The target was the transcriptional regulator AbiEi antitoxin N-terminal domain-containing protein, from bacteria.

Target sequence: MNFTASSILPENLGLISYEEKNYSVNISAPERAFLECLHLAPEKLDLVECYQVMEALTTLRPKLLQSLLEQCGSIKVTRLFLYMADKAGHDWYKHLDQSKFDIGKGSRTITQGGVYVPEFQIIVPVELVTL

Starting minibinder: KLTELMLKARRFYQELIEEFPGVDEEDLEYIGKGFLIAILRFKASGKPAEELFDQLRAYVRAKFNPEDAEKVEKYIDEFQELIEEEARQ

Predicted structure:
Amino acid sequence: MNFTASSILPENLGLISYEEKNYSVNISAPERAFLECLHLAPEKLDLVECYQVMEALTTLRPKLLQSLLEQCGSIKVTRLFLYMADKAGHDWYKHLDQSKFDIGKGSRTITQGGVYVPEFQIIVPVELVTL
Amino acid sequence: KLTELMLKARRFYQELIEEFPGVDEEDLEYIGKGFLIAILRFKASGKPAEELFDQLRAYVRAKFNPEDAEKVEKYIDEFQELIEEEARQ
Repeated sequence: MNFTASSILPENLGLISYEEKNYSVNISAPERAFLECLHLAPEKLDLVECYQVMEALTTLRPKLLQSLLEQCGSIKVTRLFLYMADKAGHDWYKHLDQSKFDIGKGSRTITQGGVYVPEFQIIVPVELVTL
Repeated sequence: KLTELMLKARRFYQELIEEFPGVDEEDLEYIGKGFLIAILRFKASGKPAEELFDQLRAYVRAKFNPEDAEKVEKYIDEFQELIEEEARQ
């Protein structure tokens, strides 16, 4: 993924470096790439579709996720990720130490007119909640 | 509900698993996860995520032996064409 998609994540974490001719090419690992996609939601991506992709991501690496989430600059992305991962019920989710993440204070309205999810203090579409 | 593209991504991933039983499953999973991310990027921008497909091919060249890499790249090319076809509509 382009370096411009990393405004909320550290510059060199979750990348795979690979040599091309005169320079290294950096490739976002799936863990990083999914977080970058959540950053574009809900404006550019439908949250239900993001969740459907999350549900299919059964083999993410918890150590890499831990590092990415500890350094994530977006409360929205962190809460959405944790909510969707918890809902999907993946084995890797159980290995995350959430006490290390900055989840901010107060509620976040992700979707106007949505449903409040108390555990993550977010307001999201009813369609996502009822899945 | 899953989009038609997401169903096709699942089918392509299943074919990768069946066609390459000797390849490290983690490497094939990376490709399958990449197809799902490509769908999200396409829906976010309305444009095919050409750079993402270039990145998937680079991963394959770095991680697979040359014979397997060539074969897996054909799957990447086919999925990219599906996204590009959708973008033209």

All structures and binding effects described here are model predictions, not experimental findings.

## Mutant 1

The starting design, the first reference, received I37->V + R41->K. Binder I37 had packed against target A33 and F34, and R41 had formed a salt bridge with target E36. Taken on its own, this pair appeared to disfavor predicted binding. No reliable pose emerged. Both mutations were conservative, but shorter side chains may have fallen short of their partners.

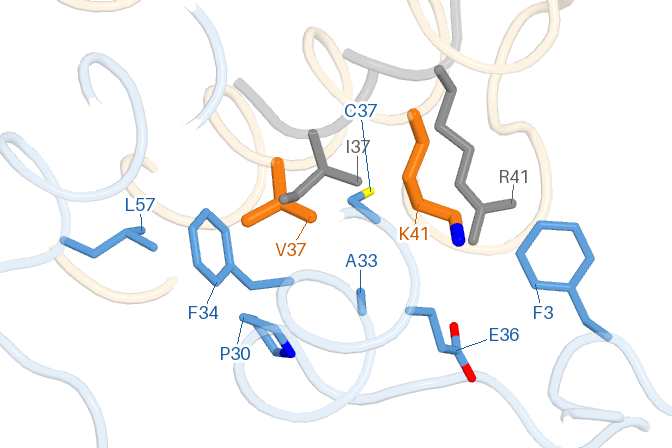
I37->V + R41->K near target A33, F34 and E36, with old side chains gray, new ones orange and target residues blue. The close-ups each come from a single predicted structure, whose polar contacts are dashed; the discussion ignores those that don't recur across predictions.

## Mutant 2

In Y30->R + I37->V, the tyrosine had touched target I16 and P30 and hydrogen-bonded to the S28 backbone, while I37 had met target A33 and F34. The predicted result was a setback. The binder found no convincing placement. Arginine may have suited the nonpolar patch poorly, although I37->V, shared with mutant 1, was equally suspect.

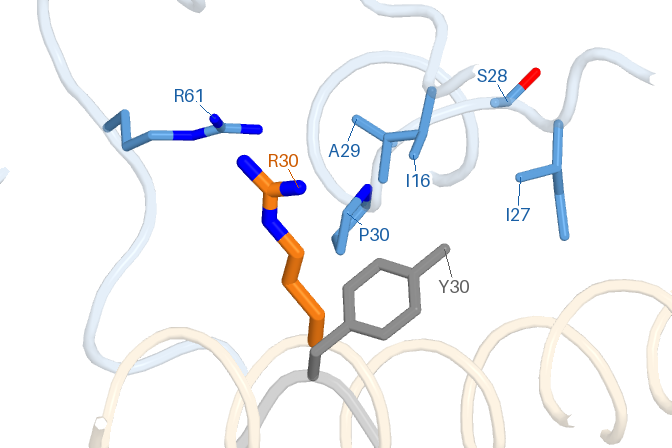
Y30->R beside target I16, S28 and P30.

## Mutant 3

E29->L + E51->D changed a glutamate resting against target T59 and another with no lasting target contact. The pair appeared to impair modelled binding, and the pose became uncertain. Leucine may have been a poor neighbor for the threonine hydroxyl, but the old contacts offered little explanation.

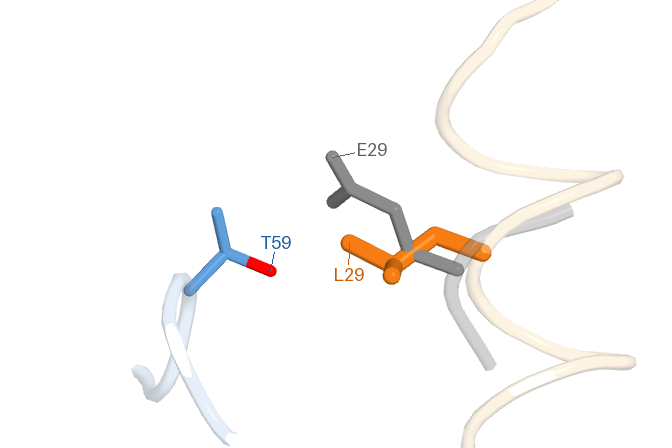
E29->L next to target T59.

## Mutant 4

L36->M + R41->K altered the leucine lying on target A56 and the arginine paired with target E36. These mutations were worth a look because, mild as they were, they weakened predicted binding. No dependable complex formed in the model. R41->K had now featured in two losses, though never alone, hinting that keeping the charge might not suffice.

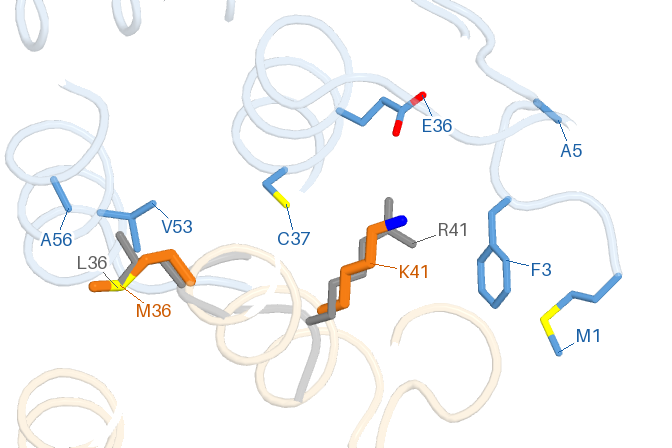
L36->M + R41->K with target E36, V53 and A56.

## Mutant 5

A44->I + L52->F enlarged two binder residues: A44 had touched target K44 and L45, whereas L52 had no regular partner. Taken together, the mutations were predicted to disfavor binding. The pose was unresolved, perhaps because a branched side chain crowded the target loop where alanine had fitted.

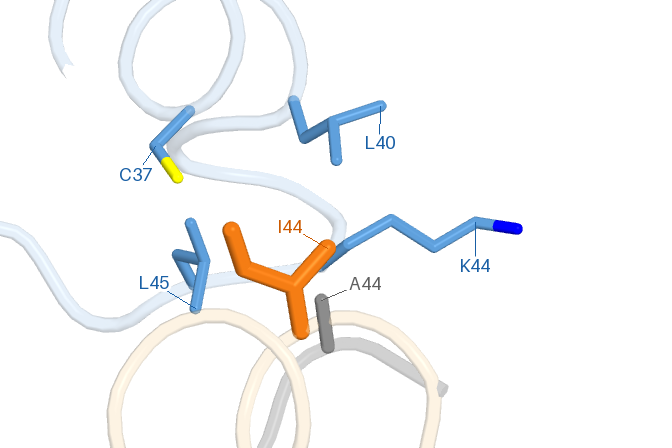
A44->I, overlaid on the earlier pose, near target K44 and L45.

## Mutant 6

K33->Q + K43->R replaced two lysines on the binder's second helix. K33 had packed on target P30 and L57 and hydrogen-bonded to T59, and K43 had formed a salt bridge with target E49. In summary, the prediction was a large improvement, and this mutant became the reference.

Q33 kept target L57 and the bond to T59, but left P30. R43 kept the salt bridge and also reached target L45. The pose shifted: binder E51 and D54 met target Y18, and binder L52 met target I27, while contacts including the bridge from binder R41 to target E36 dropped out. Glutamine may have offered hydrogen bonding without a charge near nonpolar residues, and arginine a broader packing surface. Neither could be credited separately.

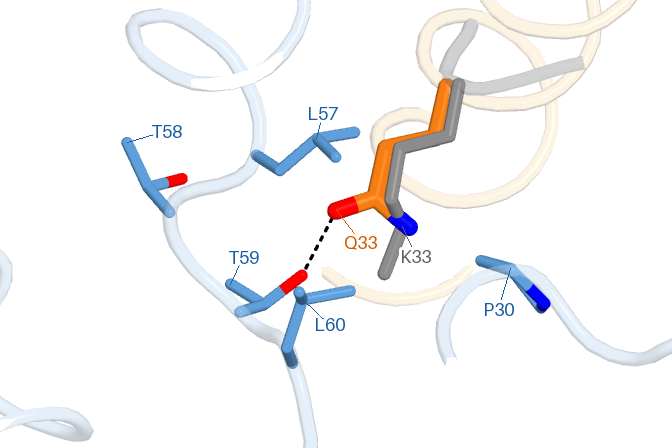
K33->Q among target P30, L57 and T59.

## Mutant 7

Next came L2->I + A44->L. Binder L2 had rested on target Q52, and A44 on target L45. The combination appeared to impair predicted binding severely, leaving no credible pose. Crowding at position 44 was again plausible, though altered branching at position 2 could have contributed.

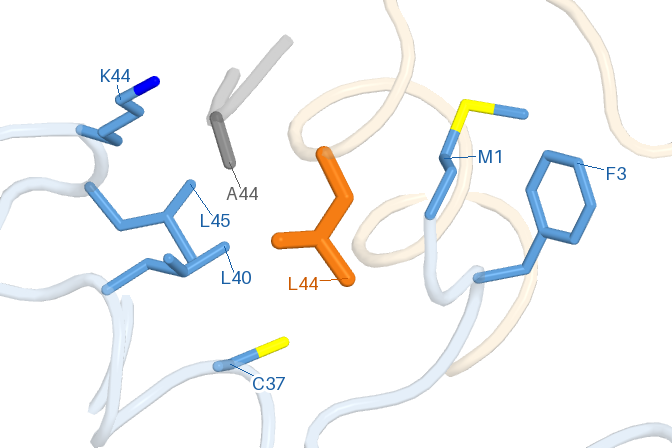
A44->L facing target L40, K44 and L45.

## Mutant 8

A44->F + D54->W placed aromatic rings where alanine had touched target L45 and aspartate had touched target Y18. This mutant was instructive because it sharply reduced expected binding. The model could not settle on a pose. Three larger residues at position 44 had now fared poorly, suggesting limited room, although each came with a second mutation.

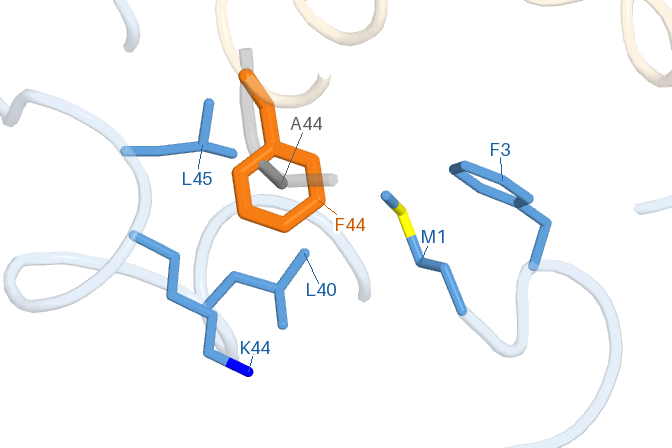
A44->F near target L40, K44 and L45.

## Mutant 9

In L36->F + R43->M, the leucine had packed against target V53, and the arginine had touched target L45 and paired with E49. As a pair, the mutations appeared strongly unfavorable for modelled binding. No trustworthy pose remained. Methionine could not form the salt bridge, and phenylalanine may have been too bulky.

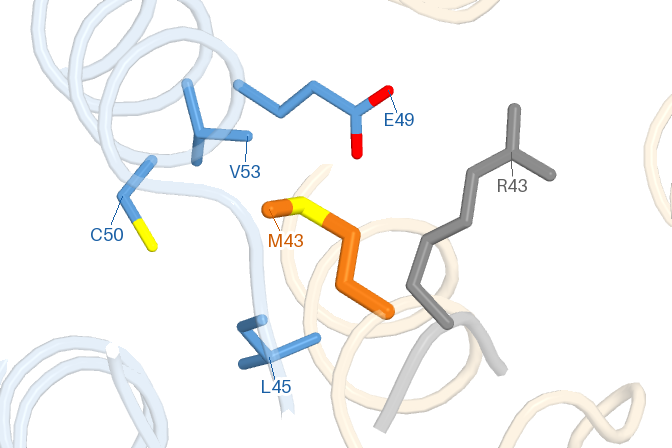
R43->M alongside target L45 and E49.

## Mutant 10

L40->M + E51->P changed a leucine nestled among target F34, C37, L45, E49, C50 and V53, and a glutamate linked to target Y18 by a backbone hydrogen bond. The computed outcome was a major setback, with no well-defined pose. Proline may have distorted the binder's third helix, or methionine may have fitted the pocket less well.

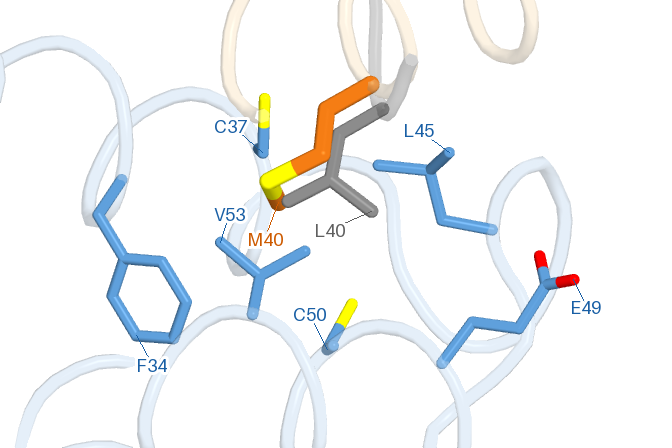
L40->M surrounded by target F34, C37, L45, C50 and V53.

## Mutant 11

L2->F + D54->N modified the binder's contacts with target Q52 and Y18, respectively. The pair appeared to improve predicted binding and was carried forward as the reference. F2 spread across target E49, Q52 and V53, while N54 stayed on Y18. Elsewhere, binder I37 gained target P30 and binder R43 lost target L45, among other adjustments. The ring's wider coverage was a plausible cause, though removing the charge at position 54 might also have helped.

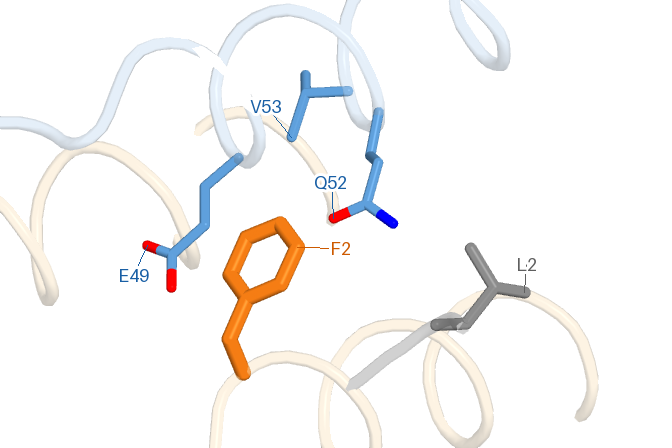
L2->F with target E49, Q52 and V53, the old binder overlaid on the new pose.

## Mutant 12

F2->Y + E51->I added a hydroxyl to the ring lying on target E49, Q52 and V53, and replaced a glutamate that by then touched target I27. The mutant merited attention because it strengthened predicted binding, and it became the reference.

Y2 retained target Q52 and hydrogen-bonded to E55, while binder T3 and M6 took up target E49. I51 packed against target M1 and F3. A donor for the target's carboxylate and a nonpolar side chain for its hydrophobic N-terminus both made chemical sense, and either could have driven the gain.

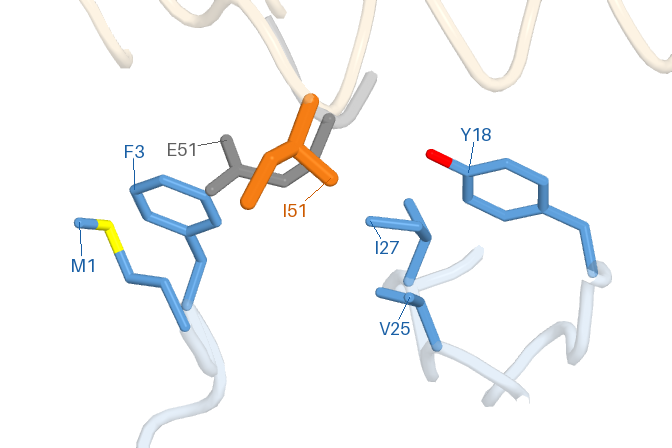
E51->I near target M1, F3 and I27.

## Mutant 13

L40->N + L52->S made two leucines polar. L40 had filled the pocket around target F34, C37, L45 and V53, and L52 had covered target I27. Together, the mutations appeared to disfavor predicted binding heavily. No clear pose survived, probably because small polar groups could not replace the hydrophobic packing.

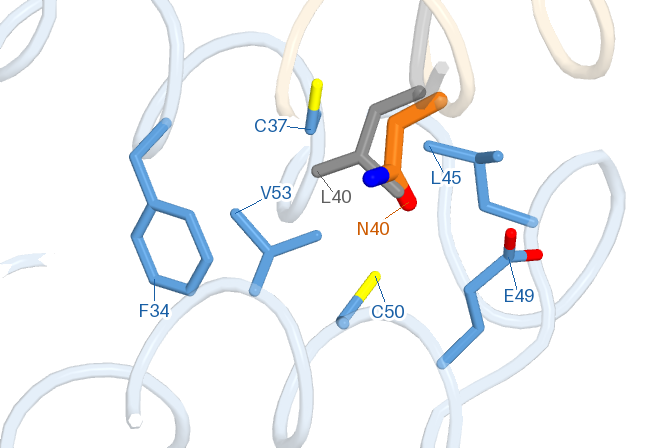
L40->N amid target F34, C37, L45 and V53.

## Mutant 14

Y2->F + Q55->D removed the hydroxyl bonded to target E55 and changed a glutamine touching target Y18 and I27. The prediction amounted to a large setback. F2 returned to target E49, Q52 and V53, and binder T3 and M6 lost target E49. D55 kept only target I27. Since phenylalanine had served in an earlier reference, the lost hydrogen bond was perhaps only part of the cost, with a short, charged aspartate beside a nonpolar surface adding to it.

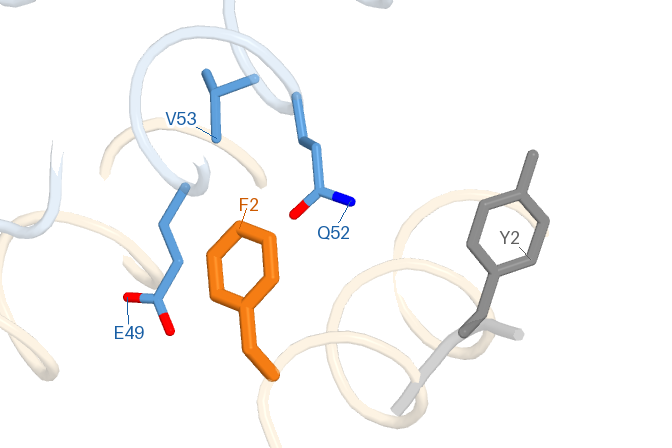
Y2->F by target E49, Q52 and V53, the old binder overlaid on the new pose.

## Mutant 15

In I37->K + R43->V, the isoleucine had lain on target A33 and F34, and the arginine had engaged target L45 and E49. The pair appeared to impair computed binding greatly, and no pose could be trusted. Placing a charge on a hydrophobic patch and deleting a salt bridge were both likely penalties.

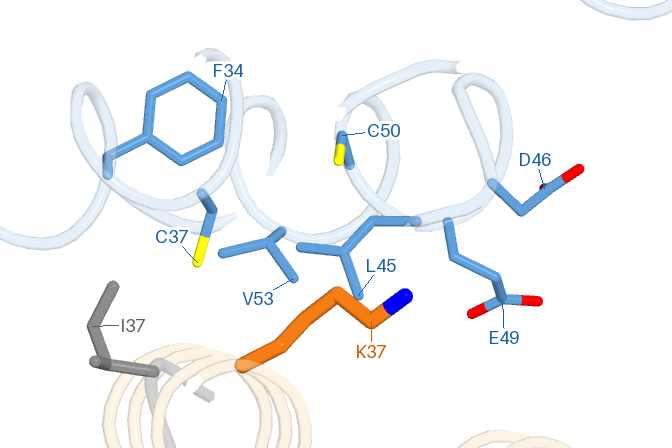
I37->K with target F34, C37, L45 and V53.

## Mutant 16

R41->M + Q55->D replaced an arginine that touched target A33 and again paired with E36, plus the glutamine on target Y18 and I27. The mutant deserved a look because it lowered predicted binding. M41 turned to target M1 and F3, and D55 again lost target Y18. New contacts, including a hydrogen bond from binder E29 to target T59, apparently did not compensate. Q55->D had now accompanied two losses.

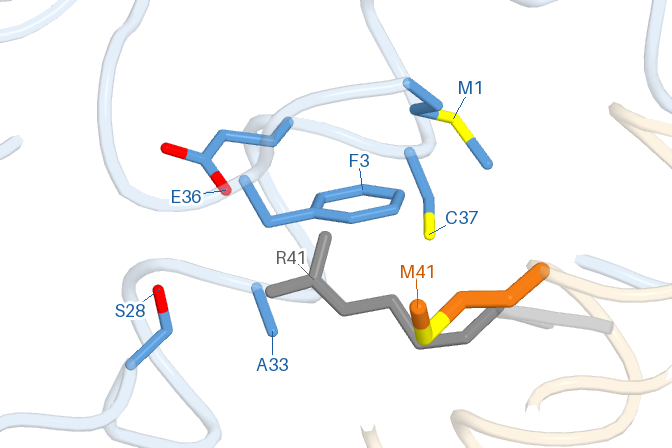
R41->M near target M1, F3, A33 and E36.

## Mutant 17

E29->D + R43->N shortened the glutamate on target T59 and the arginine on target L45 and E49. Taken as a whole, the change appeared unfavorable for predicted binding. D29 added a hydrogen bond to target T59, and N43 formed one with target E49, but the salt bridge and L45 packing disappeared. A neutral amide seemed only a partial substitute for arginine.

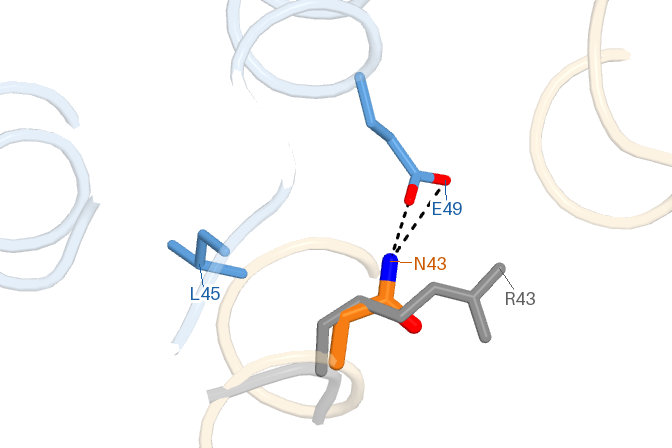
R43->N beside target L45 and E49.

## Mutant 18

Y30->L + I37->W changed the tyrosine on target I16 and P30 and the isoleucine on target A33 and F34. The modelled result was a severe setback. The binder adopted a different pose, with L30 on target K44 and W37 in the pocket that binder L40 had occupied. Tryptophan may have been too large for its original site, and its extensive new packing did not rescue the design.

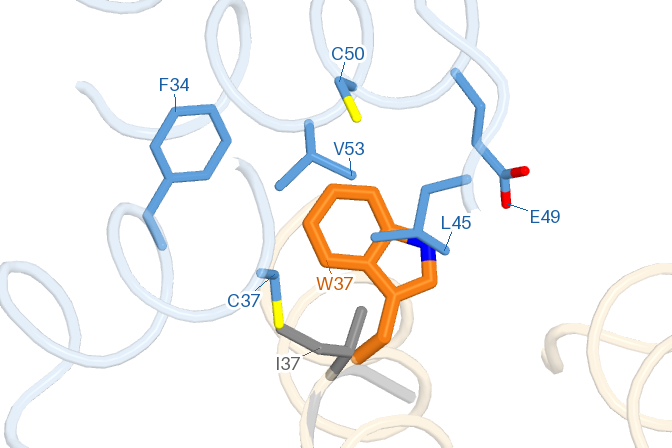
I37->W among target F34, C37, L45 and V53, the old binder overlaid on the new pose.

## Mutant 19

Y2->N + R43->N replaced the tyrosine engaging target Q52 and E55 and the arginine engaging target L45 and E49. The mutations appeared to impair predicted binding drastically, with no reliable pose. Mutant 17 had held a pose with N43, so losing the tyrosine probably added to the damage.

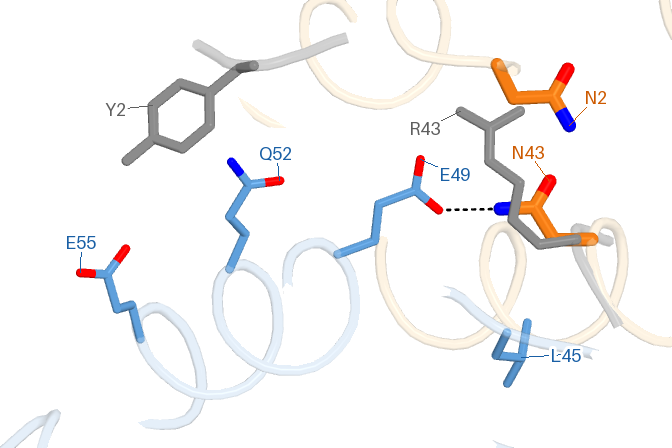
Y2->N + R43->N with target L45, E49, Q52 and E55.

## What the predictions favored

Mutant 12 was the best design overall, predicted to bind far better than the start and with a confidently modelled interface. It carried L2->Y + K33->Q + K43->R + E51->I + D54->N.

Final sequence: KYTELMLKARRFYQELIEEFPGVDEEDLEYIGQGFLIAILRFRASGKPAEILFNQLRAYVRAKFNPEDAEKVEKYIDEFQELIEEEARQ

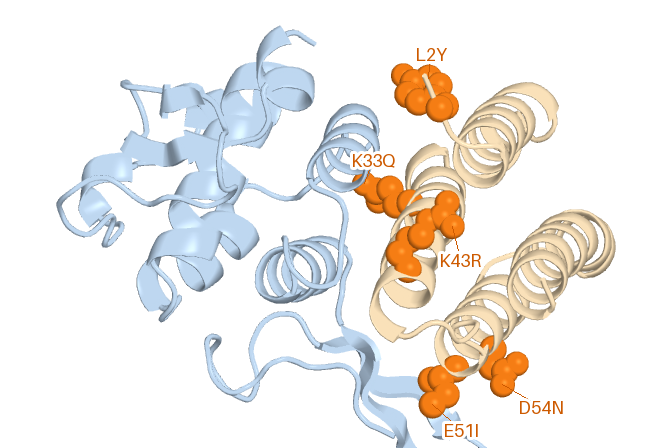
The final complex, with the target pale blue, the binder pale orange and side chains differing from the start as orange spheres.

The predictions favored a hydrophobic center on the binder's second helix: L40 in the pocket lined by target F34, C37, L45, C50 and V53, flanked by I37 on target A33 and F34 and L36 on target V53 and A56. Around it, they favored binder R43 and R41 for target E49 and E36, a neutral Q33 for target T59, and a small A44 against target L45.

At the edges, the preferred binder residues were Y2, bonding to target E55, Y30 on target I16 and P30, I51 on target M1 and F3, and L52 and Q55 on target I27, with Q55 also reaching Y18.

Since mutations always came in pairs, these preferences remained inferences. The predictions argued against bulk at binder positions 36, 37 and 44, polar or charged residues at 37 and 40, proline at 51, aspartate at 55, and giving up either arginine.